# Fitting a helical minibinder to a bacterial GTA-gp10 family protein

This site mixes hydrophobic side chains with acidic ones, polar ones and exposed loop backbone. A binder has to cover the greasy patches without burying polar groups that then lack a partner, and it has to hold its own fold while doing so. The target is a bacterial GTA-gp10 family protein, or possibly one domain of it, and the binder is a helical chain of 73 residues.

Target sequence: MANPARGEVALAVADTEYTLKFSTNAICELEDRLDKGLNLIVANMERLTTVRALLWAGLRAKHPDVTITQAGEIIDRIGMAQATEVIGKALTAAFPPNEADAKNG

Starting binder: SLPPGSSRAERMKELHRGIAIIELRPRLGKVLKDSGDEELFRETVRKIKEIFEKSDDLSESEEKASRLIKALQ

Here is the predicted structure of the unmutated complex.
Amino acid sequence: MANPARGEVALAVADTEYTLKFSTNAICELEDRLDKGLNLIVANMERLTTVRALLWAGLRAKHPDVTITQAGEIIDRIGMAQATEVIGKALTAAFPPNEADAKNG
Amino acid sequence: SLPPGSSRAERMKELHRGIAIIELRPRLGKVLKDSGDEELFRETVRKIKEIFEKSDDLSESEEKASRLIKALQ
């Protein structure tokens, strides 16, 4: 089960519960894969390719077996709105605006 | 991203701009769905990015971006 104190965000897809967490290693893998810094990656959020890559990276810490193709299938099932919502929540948890992250928004 | 050792405040500010724009994505998607106009969607995204680039005040940028989106609805 996802623990917000650890920067984790739950995502339920049918009978499967995923946990998103942007760990340091997941972010490094994402940056290496796209050959771009994280700030540039999130700036291209209008592109489906970017959203799929971000979802995939968010799943890395707890679901290392999920492929980039399976991340796309998850987006097909939940839609772009929910996908970007959970990505945004997980990114905010990993990079809070200040030390009291739960109250910034 | 900026190199390690550059201003931490600058890196965090840039990242939070991106996160704020991600959180507007559902409303931007609604604009595209309602209008059916991909050019309008792309131009609106461009204008929002410009709003966030011109200001260090995240709250001000979010408010301006929200007003822009509302004007299209």
């Amino acid at each position: 089960m996802a623990n917000p104190a650890r920067g984790e965000v739950a995502l339920a897809v049918a009978d499967t519960e995923y946990t998103l967490k942007f760990s340091t290693n997941a972010i490094c893998e994402l940056e290496d894969r796209l050959d771009k810094g994280l700030n540039l990656i999130v700036a291209n959020m209008e592109r489906l390719t970017t959203v799929r890559a971000l979802l995939w990276a968010g799943l890395r810490a707890k679901h290392p077996d999920v492929t980039i193709t399976q991340a796309g299938e998850i987006i097909d099932r939940i839609g772009m709105a929910q996908a970007t919502e959970v990505i945004g929540k997980a990114l905010t948890a990993a990079f809070p605006p200040n030390e009291a992250d739960a109250k910034n928004g | 991203s900026l190199p390690p050792g550059s201003s931490r405040a600058e890196r965090m500010k840039e990242l939070h701009r991106g996160i704020a724009i991600i959180e507007l994505r559902p409303r931007l998607g609604k604009v595209l769905k309602d209008s059916g106009d991909e050019e309008l969607f792309r131009e609106t995204v461009r204008k929002i990015k410009e709003i966030f680039e011109k200001s260090d005040d995240l709250s001000e940028s979010e408010e301006k971006a929200s007003r822009l989106i509302k004007a299209l609805q």

All structures and binding effects here are computed predictions, not experimental findings.

At the start, the binder's first helix runs from target F95 and N39, past V42 and L91, to M45 and A81, while its second helix meets target E46. Every mutation is in the binder, and each candidate is built on and compared with the best design so far.

## The end of the first helix

What does L28N do, given that binder L28 has no steady contact with the target? The candidate is predicted to bind much more weakly, and no reliable bound pose emerges. The leucine may support the binder's own fold, a job that polar asparagine would do poorly.

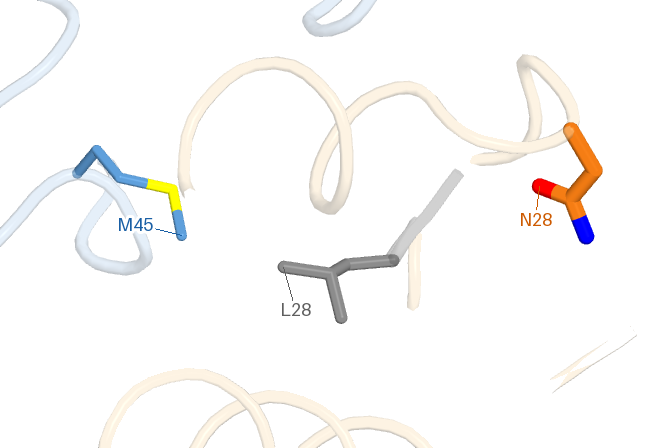
L28N near target M45, with the variant laid onto the earlier pose, the old side chain gray, the new one orange and the target blue. These views use one predicted model apiece and draw its polar contacts as dashes; some don't hold up in repeat predictions, and the text doesn't count them.

Binder G29 also lacks a steady contact, so what follows from G29R? Predicted binding is much tighter, and the mutation is kept. The arginine finds no steady partner, although binder P26 now rests on target T84 and E85, and binder K49 loses a hydrogen bond to the backbone of target A43. Replacing flexible glycine may steady the helix.

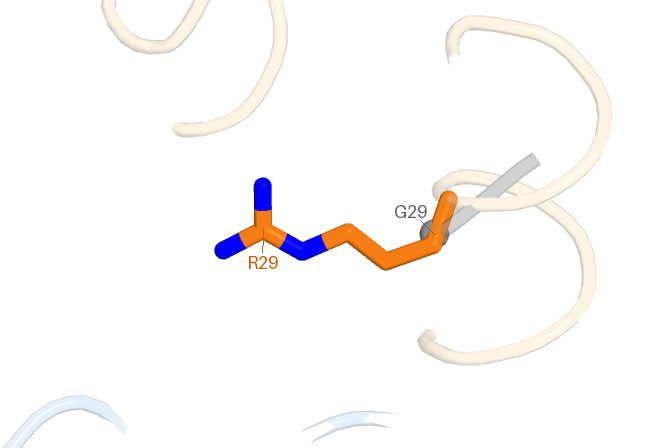
G29R, with the old binder laid onto the new pose and no target residue near enough to draw.

## The binding face and its rim

How does A20R fare, at another first-helix position without a steady contact? It is predicted to bind worse. The arginine lies against target P97, binder H16 loses that same contact, and binder K49 regains its bond to target A43. The contacts offer no clear cause for the decline.

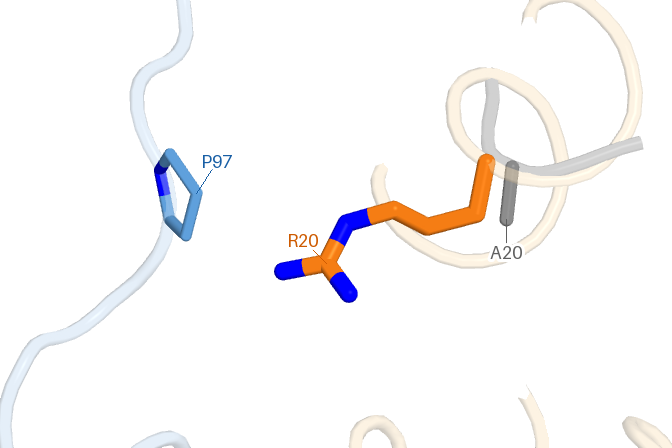
A20R beside target P97.

Binder P26 sits against target T84 and E85; what happens with P26F? This candidate is predicted to bind far more weakly and has no dependable pose. The aromatic ring is probably too large for a spot so close to the target's helix.

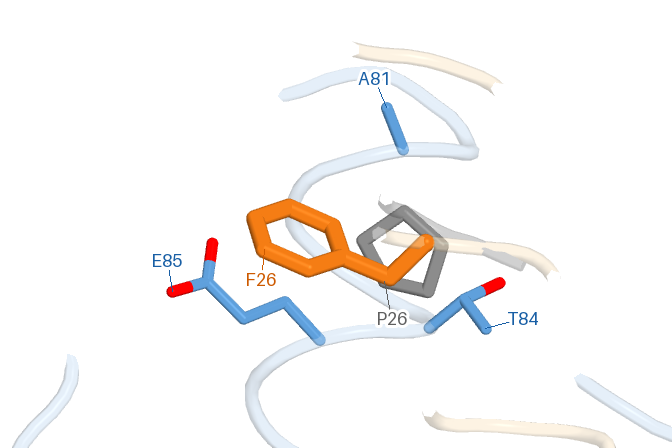
P26F with target A81, T84 and E85.

What about I22V, where the binder's isoleucine touches target V42 and M45? The model predicts weaker binding. Valine still touches target M45 but no longer V42, which suggests that the extra carbon of isoleucine is needed to span both.

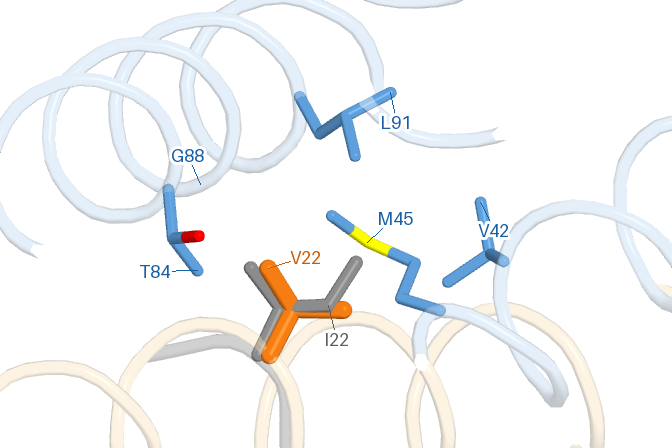
I22V among target V42, M45, T84, G88 and L91.

In the third helix, binder L58 leans on target P97. What is the effect of L58W? Binding is predicted to be much worse. Tryptophan keeps that contact, while binder I22 gains one with target T84 and binder R25 slips off target M45. The bulky ring may disturb how the helices sit, though these small shifts hardly explain so large a loss.

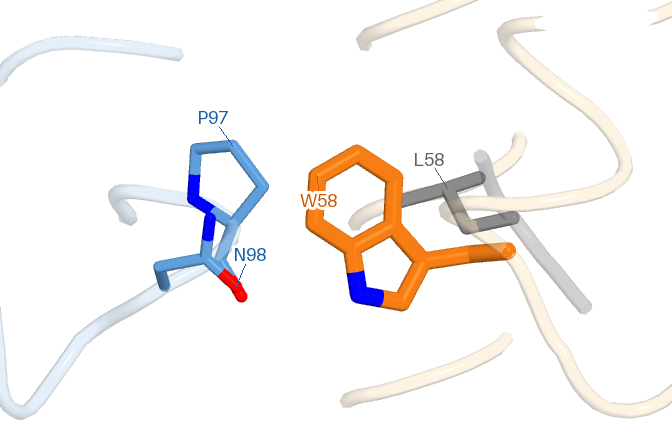
L58W next to target P97 and N98.

How does P26A change the spot where the binder's proline meets target T84 and E85? The candidate is predicted to bind more tightly, so A26 joins R29 in the best design so far. Alanine keeps both contacts. Binder R11 and R25 gain hydrogen bonds involving target N39 and M45 respectively, and binder R29 reaches target A81. Alanine likely fits the tight space while restoring the helical backbone hydrogen bond that proline cannot donate.

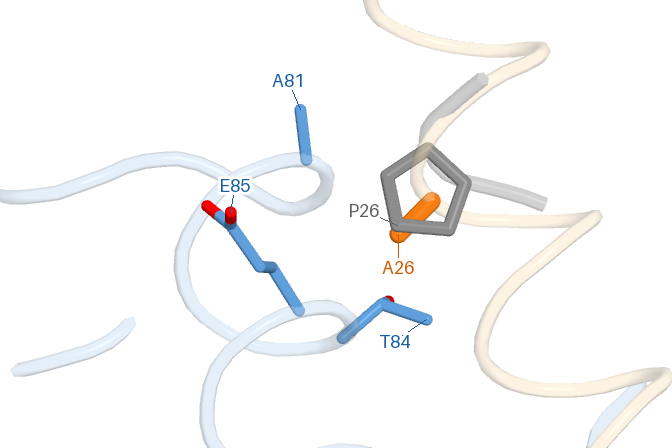
P26A with target A81, T84 and E85.

## The first two helices

Binder K49, in the second helix, forms a salt bridge with target E46. What comes of K49Y? It is predicted to bind more weakly. Tyrosine hydrogen-bonds to the backbone of target A43, but the salt bridge is gone, as is the bond from binder H16 to the backbone of target P96. A neutral hydrogen bond seems not to make up for the charge pair.

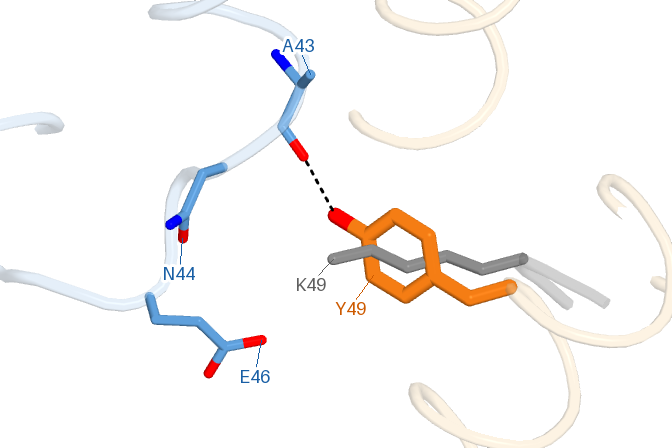
K49Y near target A43, N44 and E46.

What does I22T do to the binder isoleucine that spans target V42 and M45? Predicted binding becomes far weaker. Like valine, threonine retains only the M45 contact, and a new bond from binder E23 to the backbone of target K89 does not compensate. Threonine is about the size of valine, so the larger loss probably reflects a hydroxyl placed on a hydrophobic patch.

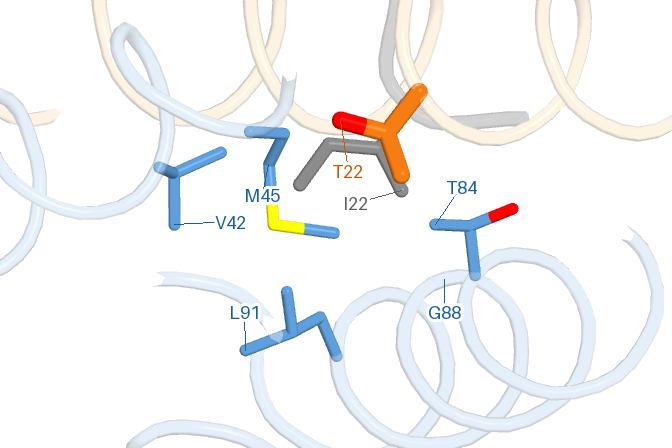
I22T among target V42, M45, T84, G88 and L91.

With alanine now at binder position 26 and A20 still without a steady contact, how does A20R fare? This time it is predicted to bind about as well as the best design so far, and it is not kept. The arginine only grazes target T92, while binder K49 picks up the bond to target A43. A mutation's effect can evidently depend on its background, though arginine helps in neither case.

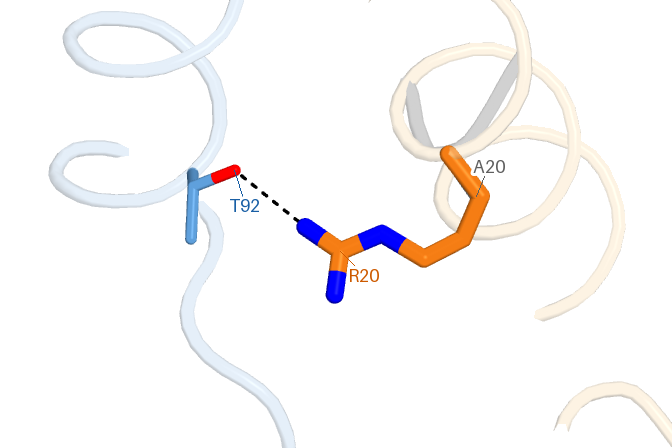
A20R beside target T92.

Binder R11 takes part in a backbone hydrogen bond with target N39, so what does R11V do? The candidate is predicted to bind much worse. Valine scarcely reaches target N39, and binder L15 loses its contact there too. Branched valine suits helices poorly and may shift the backbone that makes the bond.

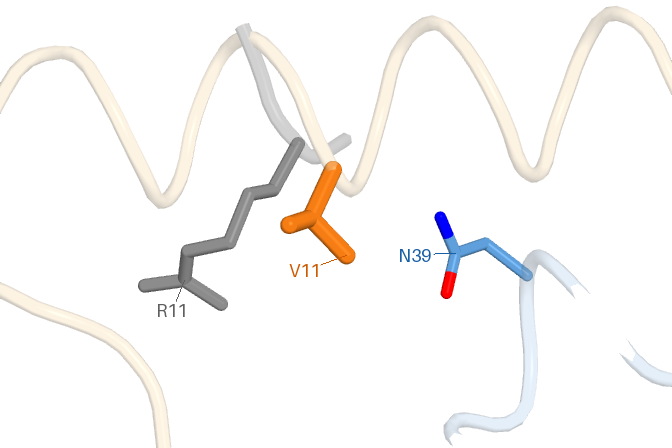
R11V next to target N39.

At this stage binder V45, in the second helix, has no steady contact. What happens with V45R? Much weaker binding is predicted. The arginine lies against target E46 and forms a salt bridge, and binder I22 gains target T84. However, binder R11 and R25 lose their hydrogen bonds to target N39 and M45, and binder I19 leaves target F95. Accommodating the long side chain may unseat the first helix.

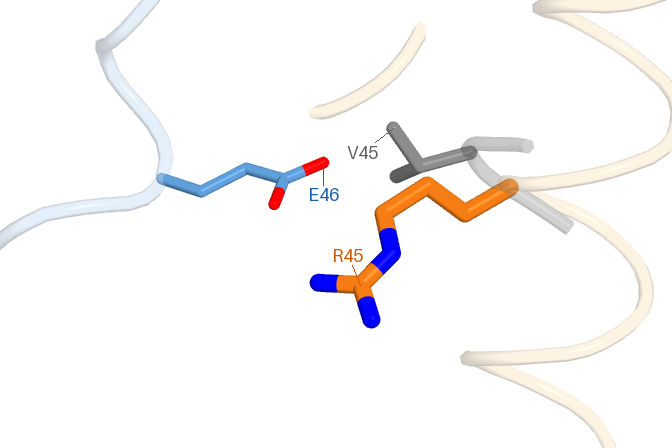
V45R with target E46.

## The first helix and the loop before it

Binder R25 touches target M45, hydrogen-bonds to its backbone and forms a salt bridge with target E46. What does R25E do? Predicted binding is essentially unchanged, and arginine stays. The glutamate puts a like charge near target E46, while binder K49 gains the bond to target A43 and binder L15 loses target N39. The arginine's polar contacts apparently bring little net benefit.

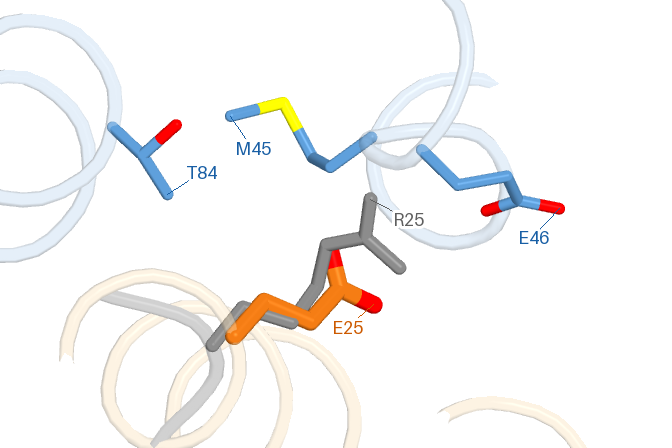
R25E with target M45, E46 and T84.

What about E23Q, where the binder's glutamate lies over target G88 and hydrogen-bonds to T92? It is predicted to bind about equally well and is not carried forward. Glutamine still covers target G88 but drops the T92 bond, and binder H16 loses its bond to target P96. Neither the charge nor these bonds seem essential.

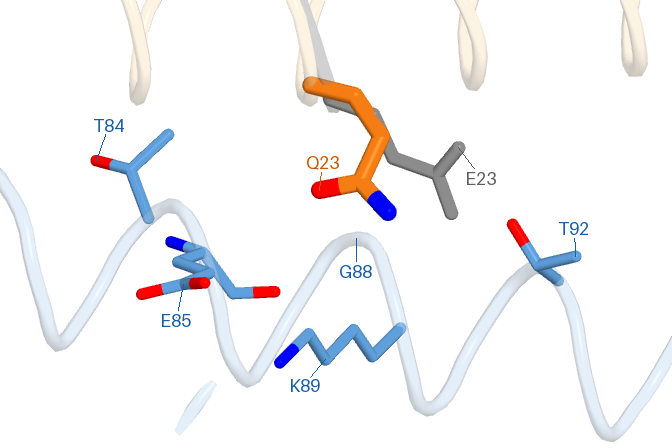
E23Q near target T84, E85, G88, K89 and T92.

Binder I19 nestles against target L91, T92 and F95. How does I19N fare? The candidate is predicted to bind far worse, with no convincing placement on the target. An amide in this largely hydrophobic patch would probably shed its water without finding replacement hydrogen bonds.

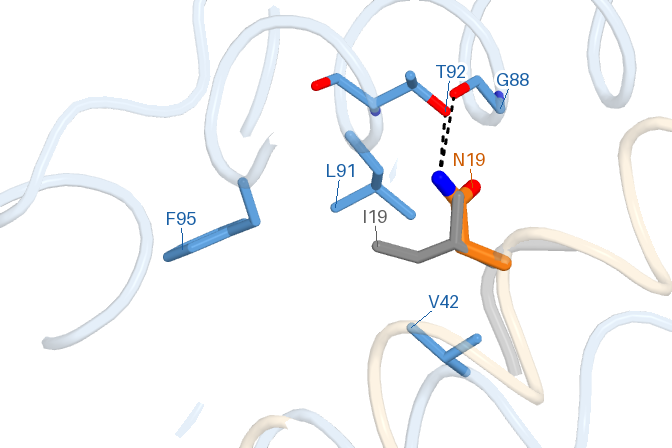
I19N among target V42, G88, L91, T92 and F95.

What follows from A26N, at the binder alanine touching target T84 and E85? The prediction is weaker binding. Asparagine rests on target T84 and hydrogen-bonds to its side chain and backbone, and binder E14 gains target N39. Yet binder R11 and R25 lose their bonds to target N39 and M45. As with phenylalanine, the larger side chain likely crowds the helix out of position.

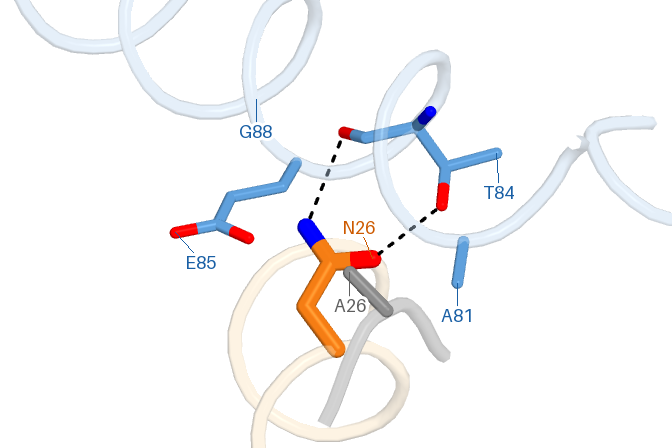
A26N with target A81, T84, E85 and G88.

Binder R25 still contacts target M45 and pairs with E46, so what does R25I do? It is predicted to bind better, and I25 is kept. Isoleucine lies against target M45, and binder R29 now hydrogen-bonds to target T84 and the backbones of M45 and E46. Binder I19 and E23 lose contact with target F95 and G88 respectively. Since glutamate brings no gain, the benefit probably comes from hydrophobic contact with the methionine, together with room for R29 to take over the polar role.

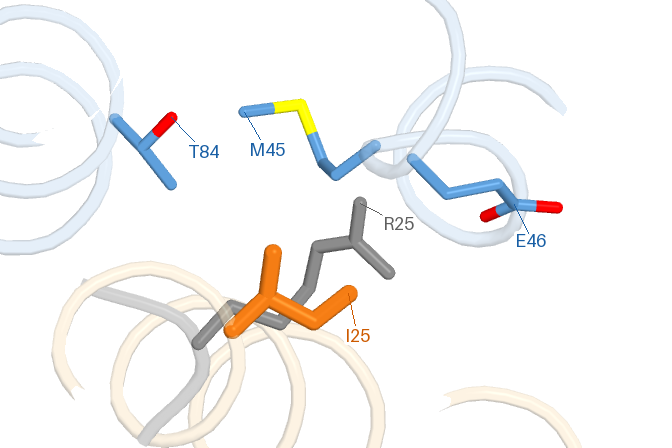
R25I with target M45, E46 and T84.

Binder I19 now touches only target L91. What is the effect of I19L? Predicted binding stays about level, and isoleucine remains. Leucine keeps the L91 contact, though binder L15 loses target V42. Set beside the asparagine result, this suggests that hydrophobicity matters more here than exact branching.

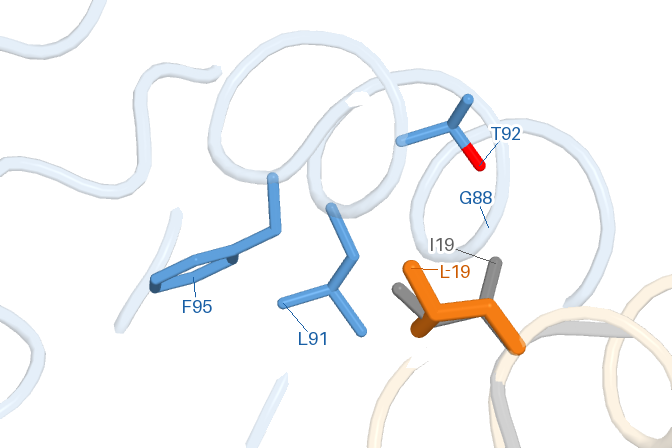
I19L among target G88, L91, T92 and F95.

In the binder's N-terminal loop, L2 just brushes target N39. What does L2F do? The candidate is predicted to bind much as before and is not adopted. Phenylalanine makes fuller contact with target N39, but a ring on a flexible loop against a polar residue probably adds little.

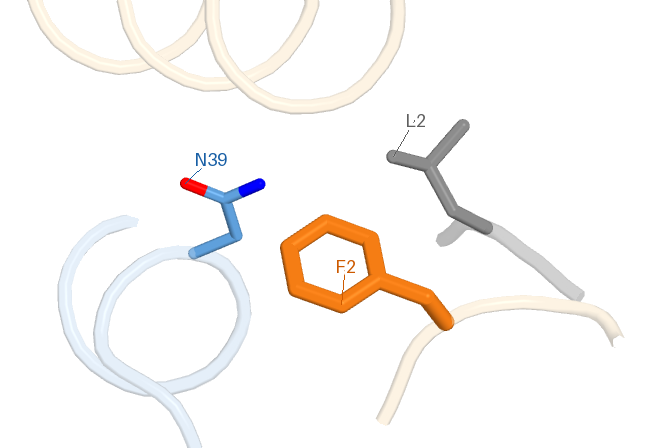
L2F beside target N39, with the old binder laid onto the new pose.

## What this target wants

The best design overall carries R25I/P26A/G29R. It is predicted to bind much more tightly than the starting binder, and its interface is modelled with confidence.

Final binder: SLPPGSSRAERMKELHRGIAIIELIARLRKVLKDSGDEELFRETVRKIKEIFEKSDDLSESEEKASRLIKALQ

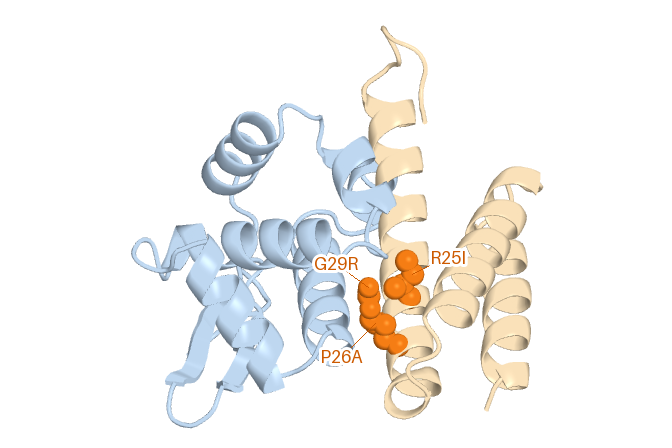
The final complex, with the target pale blue, the binder pale orange and the side chains that differ from the start as orange spheres.

The predictions favor a hydrophobic stripe along the binder's first helix: isoleucine or leucine at 19 against target L91, isoleucine at 22 across target V42 and M45, and isoleucine at 25 on target M45. Binder M12, L15 and H16 extend the interface over target F95, although no candidate tests them. Position 26 does best with small, helix-friendly alanine against target T84 and E85.

Around this stripe, the models favor keeping binder R11 by target N39, R29 by target T84 and the M45–E46 backbone, and K49 paired with target E46. Binder K30 also forms an untested salt bridge with target E85.

The predictions disfavor polar side chains at binder positions 19, 22 and 28, a shorter one at 22, and bulky replacements at 26, 45 and 58. A new hydrogen bond or salt bridge is not expected to pay if it displaces the first helix.